Scientist: The target is a 4'-phosphopantetheinyl transferase family protein from an unclassified Pedobacter, possibly just one domain of it: MIGNDIVDLRKAEKESNWRRPGYLEKLFTPEEQAMIQSAALPDQMVWLLWSMKESAYKIMSRRRNLRSFAPRKLVCRHLNLTEQSAAGQVTYEQDQYYTSSIVNPGYVYTIACEHKDDLAKVHSIISPPHSNYAYSLSGSVSHHGRYLALADLSL

The starting design is an 85-residue minibinder: DIEKLLKRFIEAIEDPKASAESIQEAYEKVFDNNDDLLPKFKKVFKKFMKKFEKNNNDHAFDELMAHFRRLGIFLDDDDEIVIFI

Backbone model:
């Protein structure tokens, strides 16, 4: 099972004031807050960590038939960020999810898988927001602002 | 009427062809003019979530919930509505 999340960084800036007092403390662990504080681009880091939590949550909520969202319990770990990509993990209780991300000035796009080896098998299409699409039972859909993202496992 | 506004917002979000502008416009109709509606919105939103029992294949509802979460609106694990706008 896979999850995805795309964040339009321009749209997110207009929609969210994550610098408001109390925001980071409510949504992020102390370790994640430290990553945001020390990042060269804090806005990008906020939404990267968010997209990791959200993509993992899509798997977890489906598996557990769960509607509640506990972002501080969806713990981002082992994040390795390069100029244009990131790899990491999300832990929720005894469950672990593996993430891969595309990072650029326009958006952050994250996929999550239950198995690390499946990350290389995921095919994603990022397209304009009004594109027609179909999804499979194993696929995931995310859209935000200027972007529609479709992810599916290929053989 | 909050129920009407929420229904219109959901319809805007459920359209897979929805634009960033149409989603933002629908959001603004619910929230930007009506800070005093937040307590009522919490109740209506909770009832709405219970009303929309889902299988895993309802992408429209899942995307609506993802949009709310990005706006800082979600149901935490104590069954309380969190709002950070």
């Amino acid at each position: 099972m896979i999850g995805n999340d795309i964040v339009d960084l321009r749209k997110a800036e207009k929609e969210s004031n994550w610098r408001r007092p109390g925001y980071l403390e409510k949504l992020f662990t102390p370790e994640e807050q430290a990553m945001i504080q020390s990042a060269a681009l804090p806005d990008q880091m906020v939404w990267l960590l968010w997209s990791m939590k959200e993509s993992a949550y899509k798997i977890m909520s489906r598996r557990r038939n769960l509607r509640s969202f506990a972002p501080r319990k969806l713990v981002c770990r082992h994040l390795n960020l390069t100029e244009q990509s990131a790899a990491g993990q999300v832990t929720y209780e005894q469950d672990q999810y593996y993430t891969s991300s595309i990072v650029n000035p326009g958006y952050v796009y994250t996929i999550a898988c239950e198995h690390k080896d499946d990350l290389a098998k995921v095919h994603s299409i990022i397209s304009p927001p009004h594109s027609n699409y179909a999804y499979s039972l194993s696929g995931s859909v995310s859209h935000h602002g200027r972007y529609l993202a479709l992810a599916d496992l290929s053989l | 009427d909050i129920e009407k506004l929420l229904k219109r917002f959901i319809e805007a979000i459920e359209d897979p062809k929805a634009s960033a502008e149409s989603i933002q416009e629908a959001y603004e109709k619910v929230f930007d003019n009506n800070d005093d509606l937040l307590p009522k919105f919490k109740k209506v939103f909770k009832k709405f979530m219970k009303k929309f029992e889902k299988n895993n294949n309802d992408h429209a509802f899942d995307e609506l919930m993802a949009h709310f979460r990005r706006l800082g609106i979600f149901l935490d694990d104590d069954d309380e509505i969190v709002i950070f706008i």

How does it sit?

Colleague: Every structure and binding outcome here comes from computation, not experiment. The binder leans on its fourth helix, where Arg69 pairs with target Glu54 and lies against target Trp50, Tyr57 and Phe69, while Arg70 reaches target His144. In its first strand, Phe74 nestles among target Leu27, Phe69 and Pro71, and Leu75 forms a backbone hydrogen bond with that same Phe69. Its tail rests by target Arg20, Tyr23 and Lys26.

Scientist: The first round is Phe84→Leu, in the tail. Would it outcompete the starting design?

Colleague: Yes, it is predicted to, and it becomes the running best. Leucine keeps the ring's contacts with target Tyr23 and Lys26, adding target Leu27 and a backbone hydrogen bond to target Arg20. A smaller, branched side chain may fit this patch more snugly. Elsewhere, the backbones of binder Pro16 and Ala20 gain hydrogen bonds to target Lys11 and Lys14.

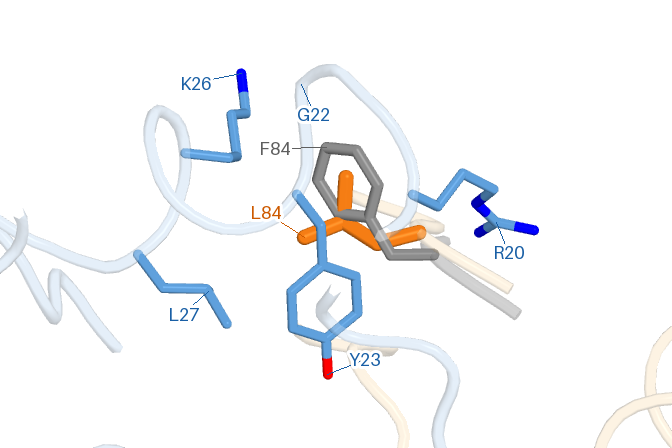
Phe84→Leu beside target Arg20, Tyr23, Lys26 and Leu27, with the old side chain gray, the new one orange and target residues blue. Here and below, any dashes link polar atoms that lie close in one sampled model; the text counts only contacts that most of the models share.

Scientist: Does Ala20→Lys, in the second helix, improve binding over the running best?

Colleague: No, predicted binding declines. Alanine bonded to the backbone of target Lys14 and touched target Glu15; lysine finds no lasting partner, and the pose shifts. A long, positive side chain probably suits this close approach poorly.

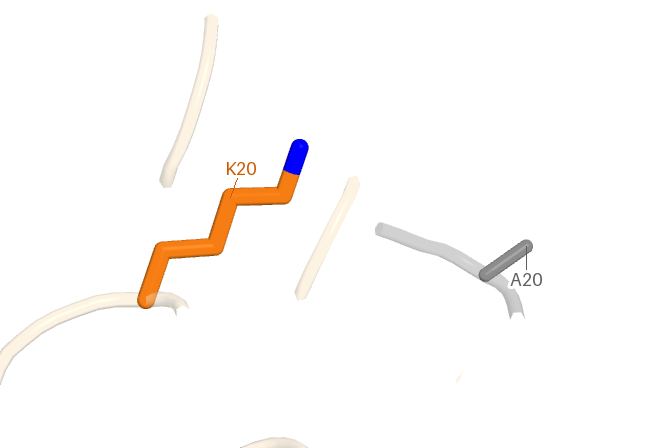
Ala20→Lys, with the old binder laid onto the new pose and no target residue near enough to draw.

Scientist: Does Asp15→Gln + Leu84→Glu, both in loops, compromise binding?

Colleague: Yes, the prediction is weaker. Position 15 loses a faint contact with target Lys11. Glu84 forms a salt bridge with target Arg20 but leaves target Lys26 and Leu27, and the pose moves. Giving up hydrophobic packing could be the cost, though the two swaps can't be separated.

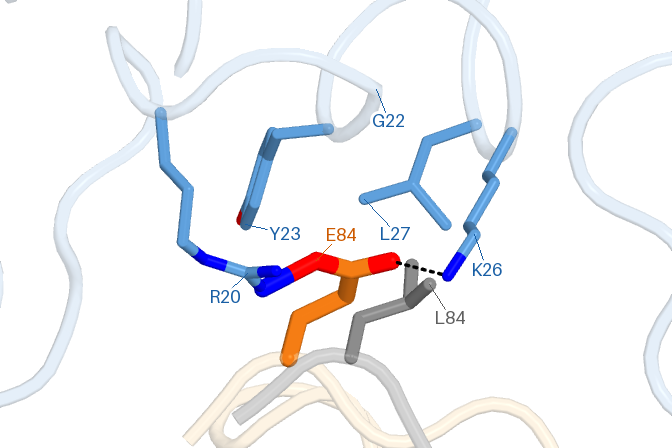
Leu84→Glu near target Arg20, Tyr23, Lys26 and Leu27.

Scientist: Does His67→Phe, in the fourth helix, push affinity up or down?

Colleague: Far down, in the model. Histidine hydrogen-bonded to target Glu15, which phenylalanine's ring cannot do. The binder shifts, losing the bonds at Pro16 and Ala20 too. A nonpolar ring may be unwelcome beside that acid.

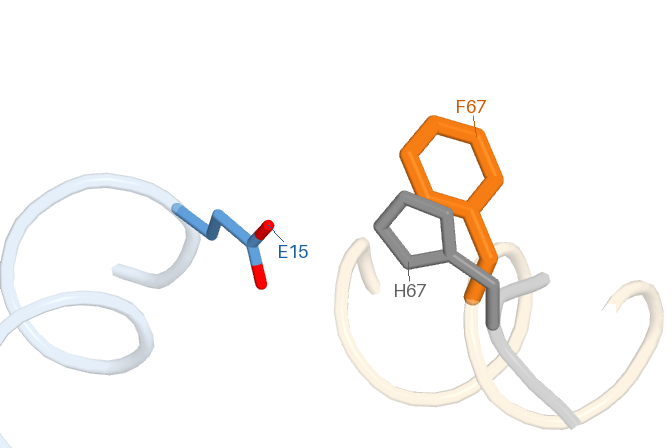
His67→Phe beside target Glu15.

Scientist: Would Asp76→Ala, in the first strand, outcompete the running best?

Colleague: No, it is expected to lose. Both residues only graze target Ser68 and Phe69, so the local contacts don't explain it. The pose shifts, suggesting that aspartate helps position the strand.

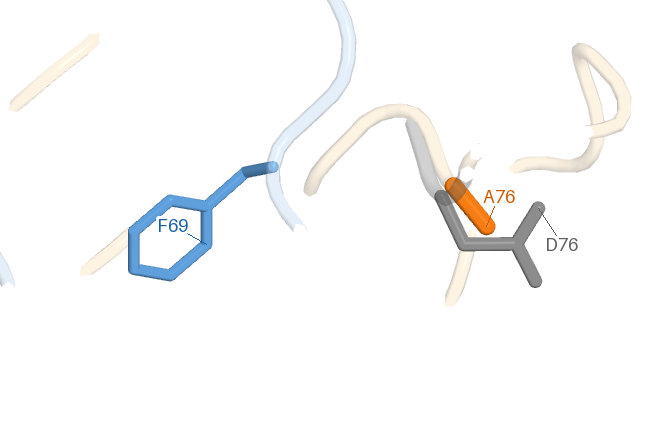
Asp76→Ala beside target Phe69.

Scientist: Is binding improved by Asp58→Glu + Glu63→Arg, both in the fourth helix?

Colleague: Yes, computed binding improves, and this is the new running best. Position 58 has no stable target contact either way. Glu63 paired with target Lys58, touched target Ser142 and bonded to the backbone of target His143; arginine simply lies against His143. The shorter contact list doesn't explain the gain, and neither swap can take the credit alone.

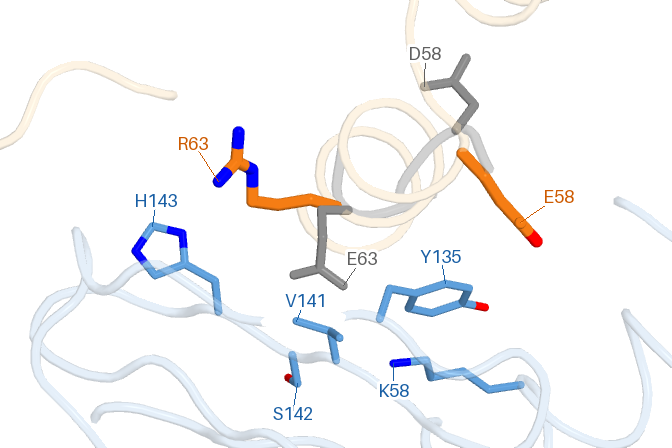
Glu63→Arg + Asp58→Glu with target Lys58, Ser142 and His143.

Scientist: Does Arg63→Lys then compromise binding?

Colleague: No, the predictions about match, so Arg63 stays. Lysine rests on target His143 too, suggesting that either long, positive side chain serves.

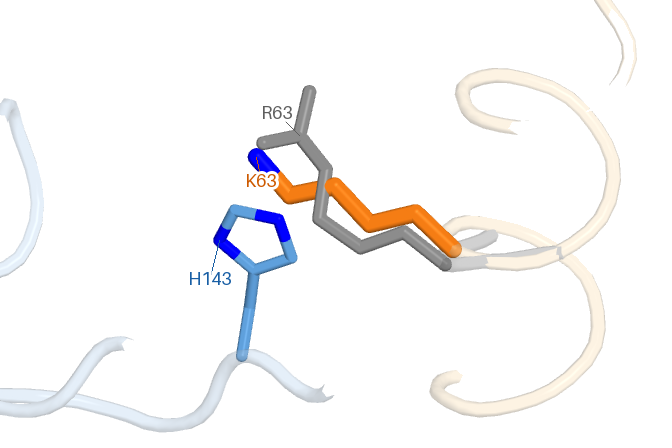
Arg63→Lys against target His143.

Scientist: Which way does Glu53→Gly, in the third helix, move affinity?

Colleague: Neither way, as modelled, and Glu53 stays. Its salt bridge with target Arg67 dwindles to a slight touch, while binder Met49 comes to rest on that arginine. The bridge may be worth little, or the new packing may compensate.

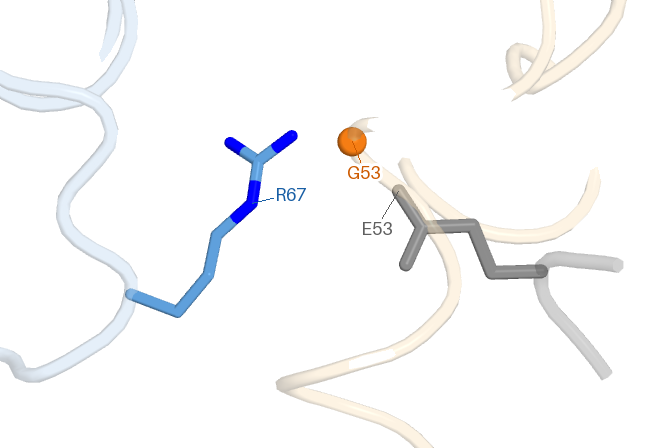
Glu53→Gly near target Arg67, with the old binder laid onto the new pose.

Scientist: Would Arg70→Leu, in the fourth helix, beat the running best?

Colleague: No, it is predicted to fall behind. Leucine keeps arginine's contacts with target Trp47 and His144 and adds target Val7 and Trp50, but the bonds at binder Pro16 and Ala20 go. Despite the hydrophobic neighbors, this site seems to prefer arginine's reach and polar tip.

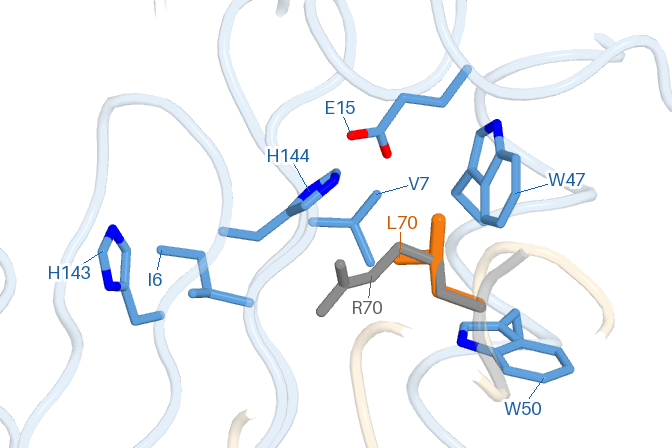
Arg70→Leu among target Val7, Trp47, Trp50 and His144.

Scientist: Does His59→Tyr + Arg69→Pro, in the same helix, bind better?

Colleague: No, predicted binding falls steeply. Tyrosine touches target Tyr135 as histidine did. Proline abandons arginine's salt bridge to target Glu54 and its aromatic neighbors, just brushing target Glu15 and His144 in a different pose. Proline also disrupts helices, making it the likelier cause, though neither swap is tested alone.

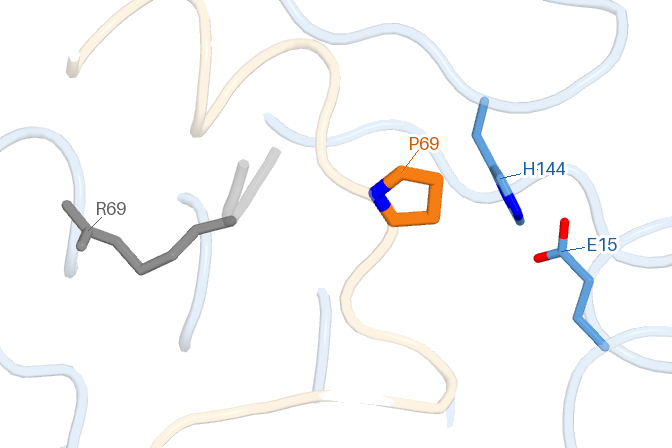
Arg69→Pro near target Glu15 and His144, with the old binder laid onto the new pose.

Scientist: Does His59→Glu compromise binding?

Colleague: No, it is a predicted improvement and becomes the running best. Glutamate keeps histidine's contact with target Tyr135, and also packs against and hydrogen-bonds to target Tyr133. A carboxylate is a good partner for a tyrosine hydroxyl, which may explain the gain. Binder His67 loses its bond to target Glu15, so that bond alone probably doesn't account for the earlier drop with phenylalanine.

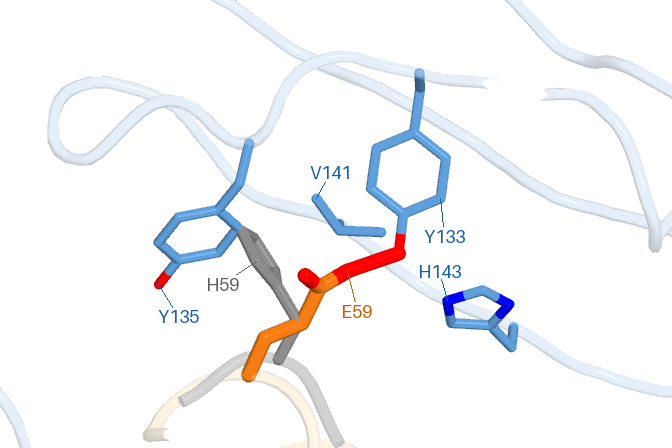
His59→Glu beside target Tyr133 and Tyr135.

Scientist: Does Phe74→Trp, in the first strand, send affinity up or down?

Colleague: Sharply down, by prediction. Tryptophan touches the same target Leu27, Phe69 and Pro71, and even adds a hydrogen bond to the backbone of Phe69. Those contacts don't explain the loss; perhaps the larger ring fits awkwardly.

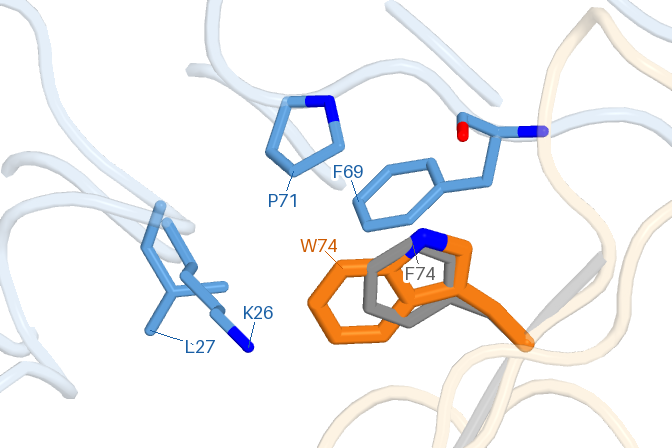
Phe74→Trp among target Leu27, Phe69 and Pro71.

Scientist: Would Ala20→Ser outcompete the running best?

Colleague: No, the model has it losing. Serine keeps alanine's backbone bond to target Lys14 and its contact with target Ser16, so no lost contact accounts for it. Since lysine also did worse, the position may want something small, nonpolar and helix-friendly.

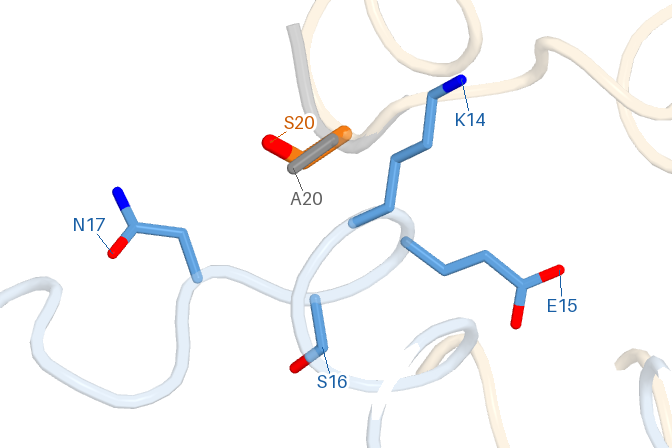
Ala20→Ser beside target Lys14, Glu15 and Ser16.

Scientist: Does Ala18→Phe, in the nearby loop, improve binding?

Colleague: No, computed binding declines greatly. Alanine hardly reached target Glu15, whereas the ring presses on it, and binder Arg70 loses its current hydrogen bond to the backbone of target His143. As at position 67, a nonpolar ring near Glu15 seems a poor match.

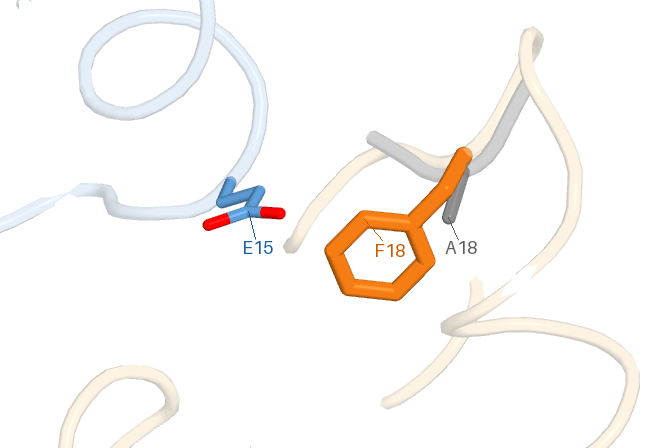
Ala18→Phe beside target Glu15.

Scientist: Is binding compromised by Asp77→Tyr, in the loop after the first strand?

Colleague: Yes, it is expected to weaken. Tyrosine still touches target Ala70 but cannot replace aspartate's salt bridge with target Lys73. The pose shifts and the bonds at binder Pro16 and Ala20 disappear, so that charge pair may help hold the binder in place.

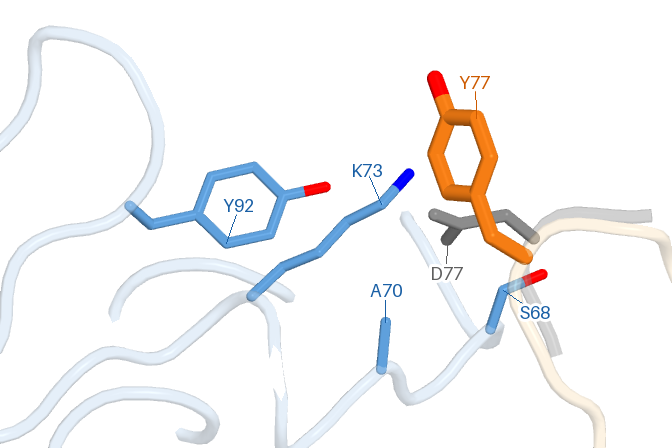
Asp77→Tyr near target Ala70 and Lys73.

Scientist: Does Glu59→Lys raise or lower affinity?

Colleague: It lowers the predicted affinity. Lysine still touches target Tyr133 but loses the hydrogen bond and the contact with target Tyr135. That fits a preference for a hydrogen-bond acceptor here.

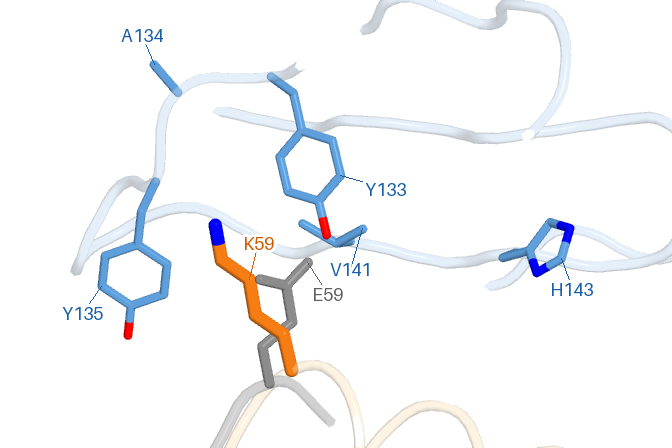
Glu59→Lys beside target Tyr133 and Tyr135.

Scientist: Would Arg70→Val win against the running best?

Colleague: No, it is predicted to lose badly. Valine touches target Trp47 and Trp50 but gives up target His144 and the bond to the backbone of target His143. It is shorter than leucine and less suited to a helix, which may be why its drop is larger.

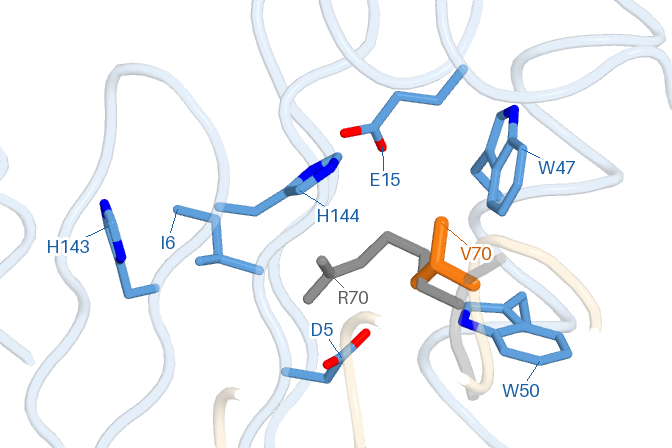
Arg70→Val among target Trp47, Trp50, His143 and His144.

Scientist: Does Asp76→Tyr give improved binding?

Colleague: No, modelled binding is much weaker. Tyrosine trades aspartate's glancing contacts for packing on target Ala70, and binder Asp77 loses its salt bridge with target Lys73. With alanine also worse, Asp76 may support the local shape that presents its neighbor.

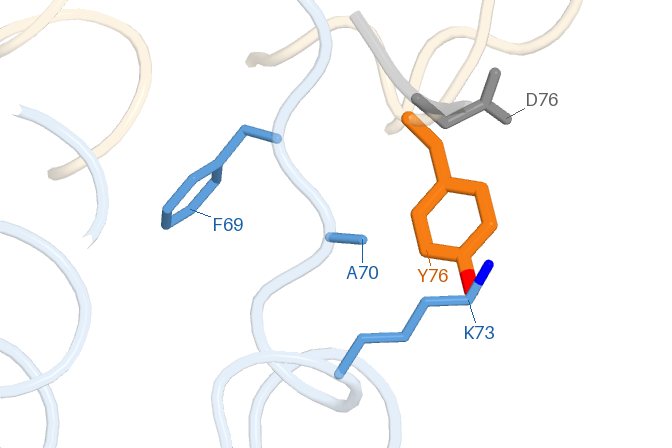
Asp76→Tyr near target Phe69, Ala70 and Lys73.

Scientist: Which design is best overall?

Colleague: The one carrying Phe84→Leu + Asp58→Glu + Glu63→Arg + His59→Glu. It is predicted to bind far better than the start, with a confidently modelled interface: DIEKLLKRFIEAIEDPKASAESIQEAYEKVFDNNDDLLPKFKKVFKKFMKKFEKNNNEEAFDRLMAHFRRLGIFLDDDDEIVILI

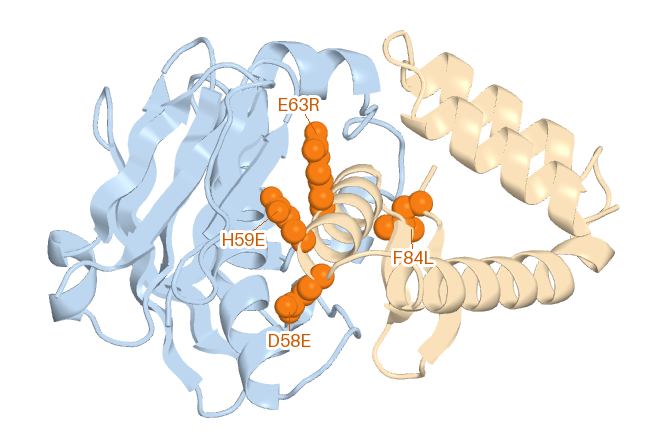
The final complex, with the target pale blue, the binder pale orange and side chains that differ from the start as orange spheres.

Scientist: What does this target want from a binder?

Colleague: Along the fourth helix, the predictions favor glutamate at 59 for target Tyr133, arginine or lysine at 63 against target His143, and arginine at 70 reaching target His144. They also favor keeping Arg69 by target Glu54, though it was only changed in a pair. The hydrophobic patch around target Leu27 suits phenylalanine at 74 and leucine at 84. Aspartate is favored at 76 and at 77, which pairs with target Lys73, and alanine at 18 and 20, where the binder approaches target Lys14 and Glu15. Binder Glu53 seems dispensable.

They argue against phenylalanine near target Glu15, bulkier rings at 74, 76 or 77, lysine at 59, leucine or valine at 70, and probably proline in the fourth helix. Extra contacts alone don't make a better predicted binder here, especially when they come with a displaced pose.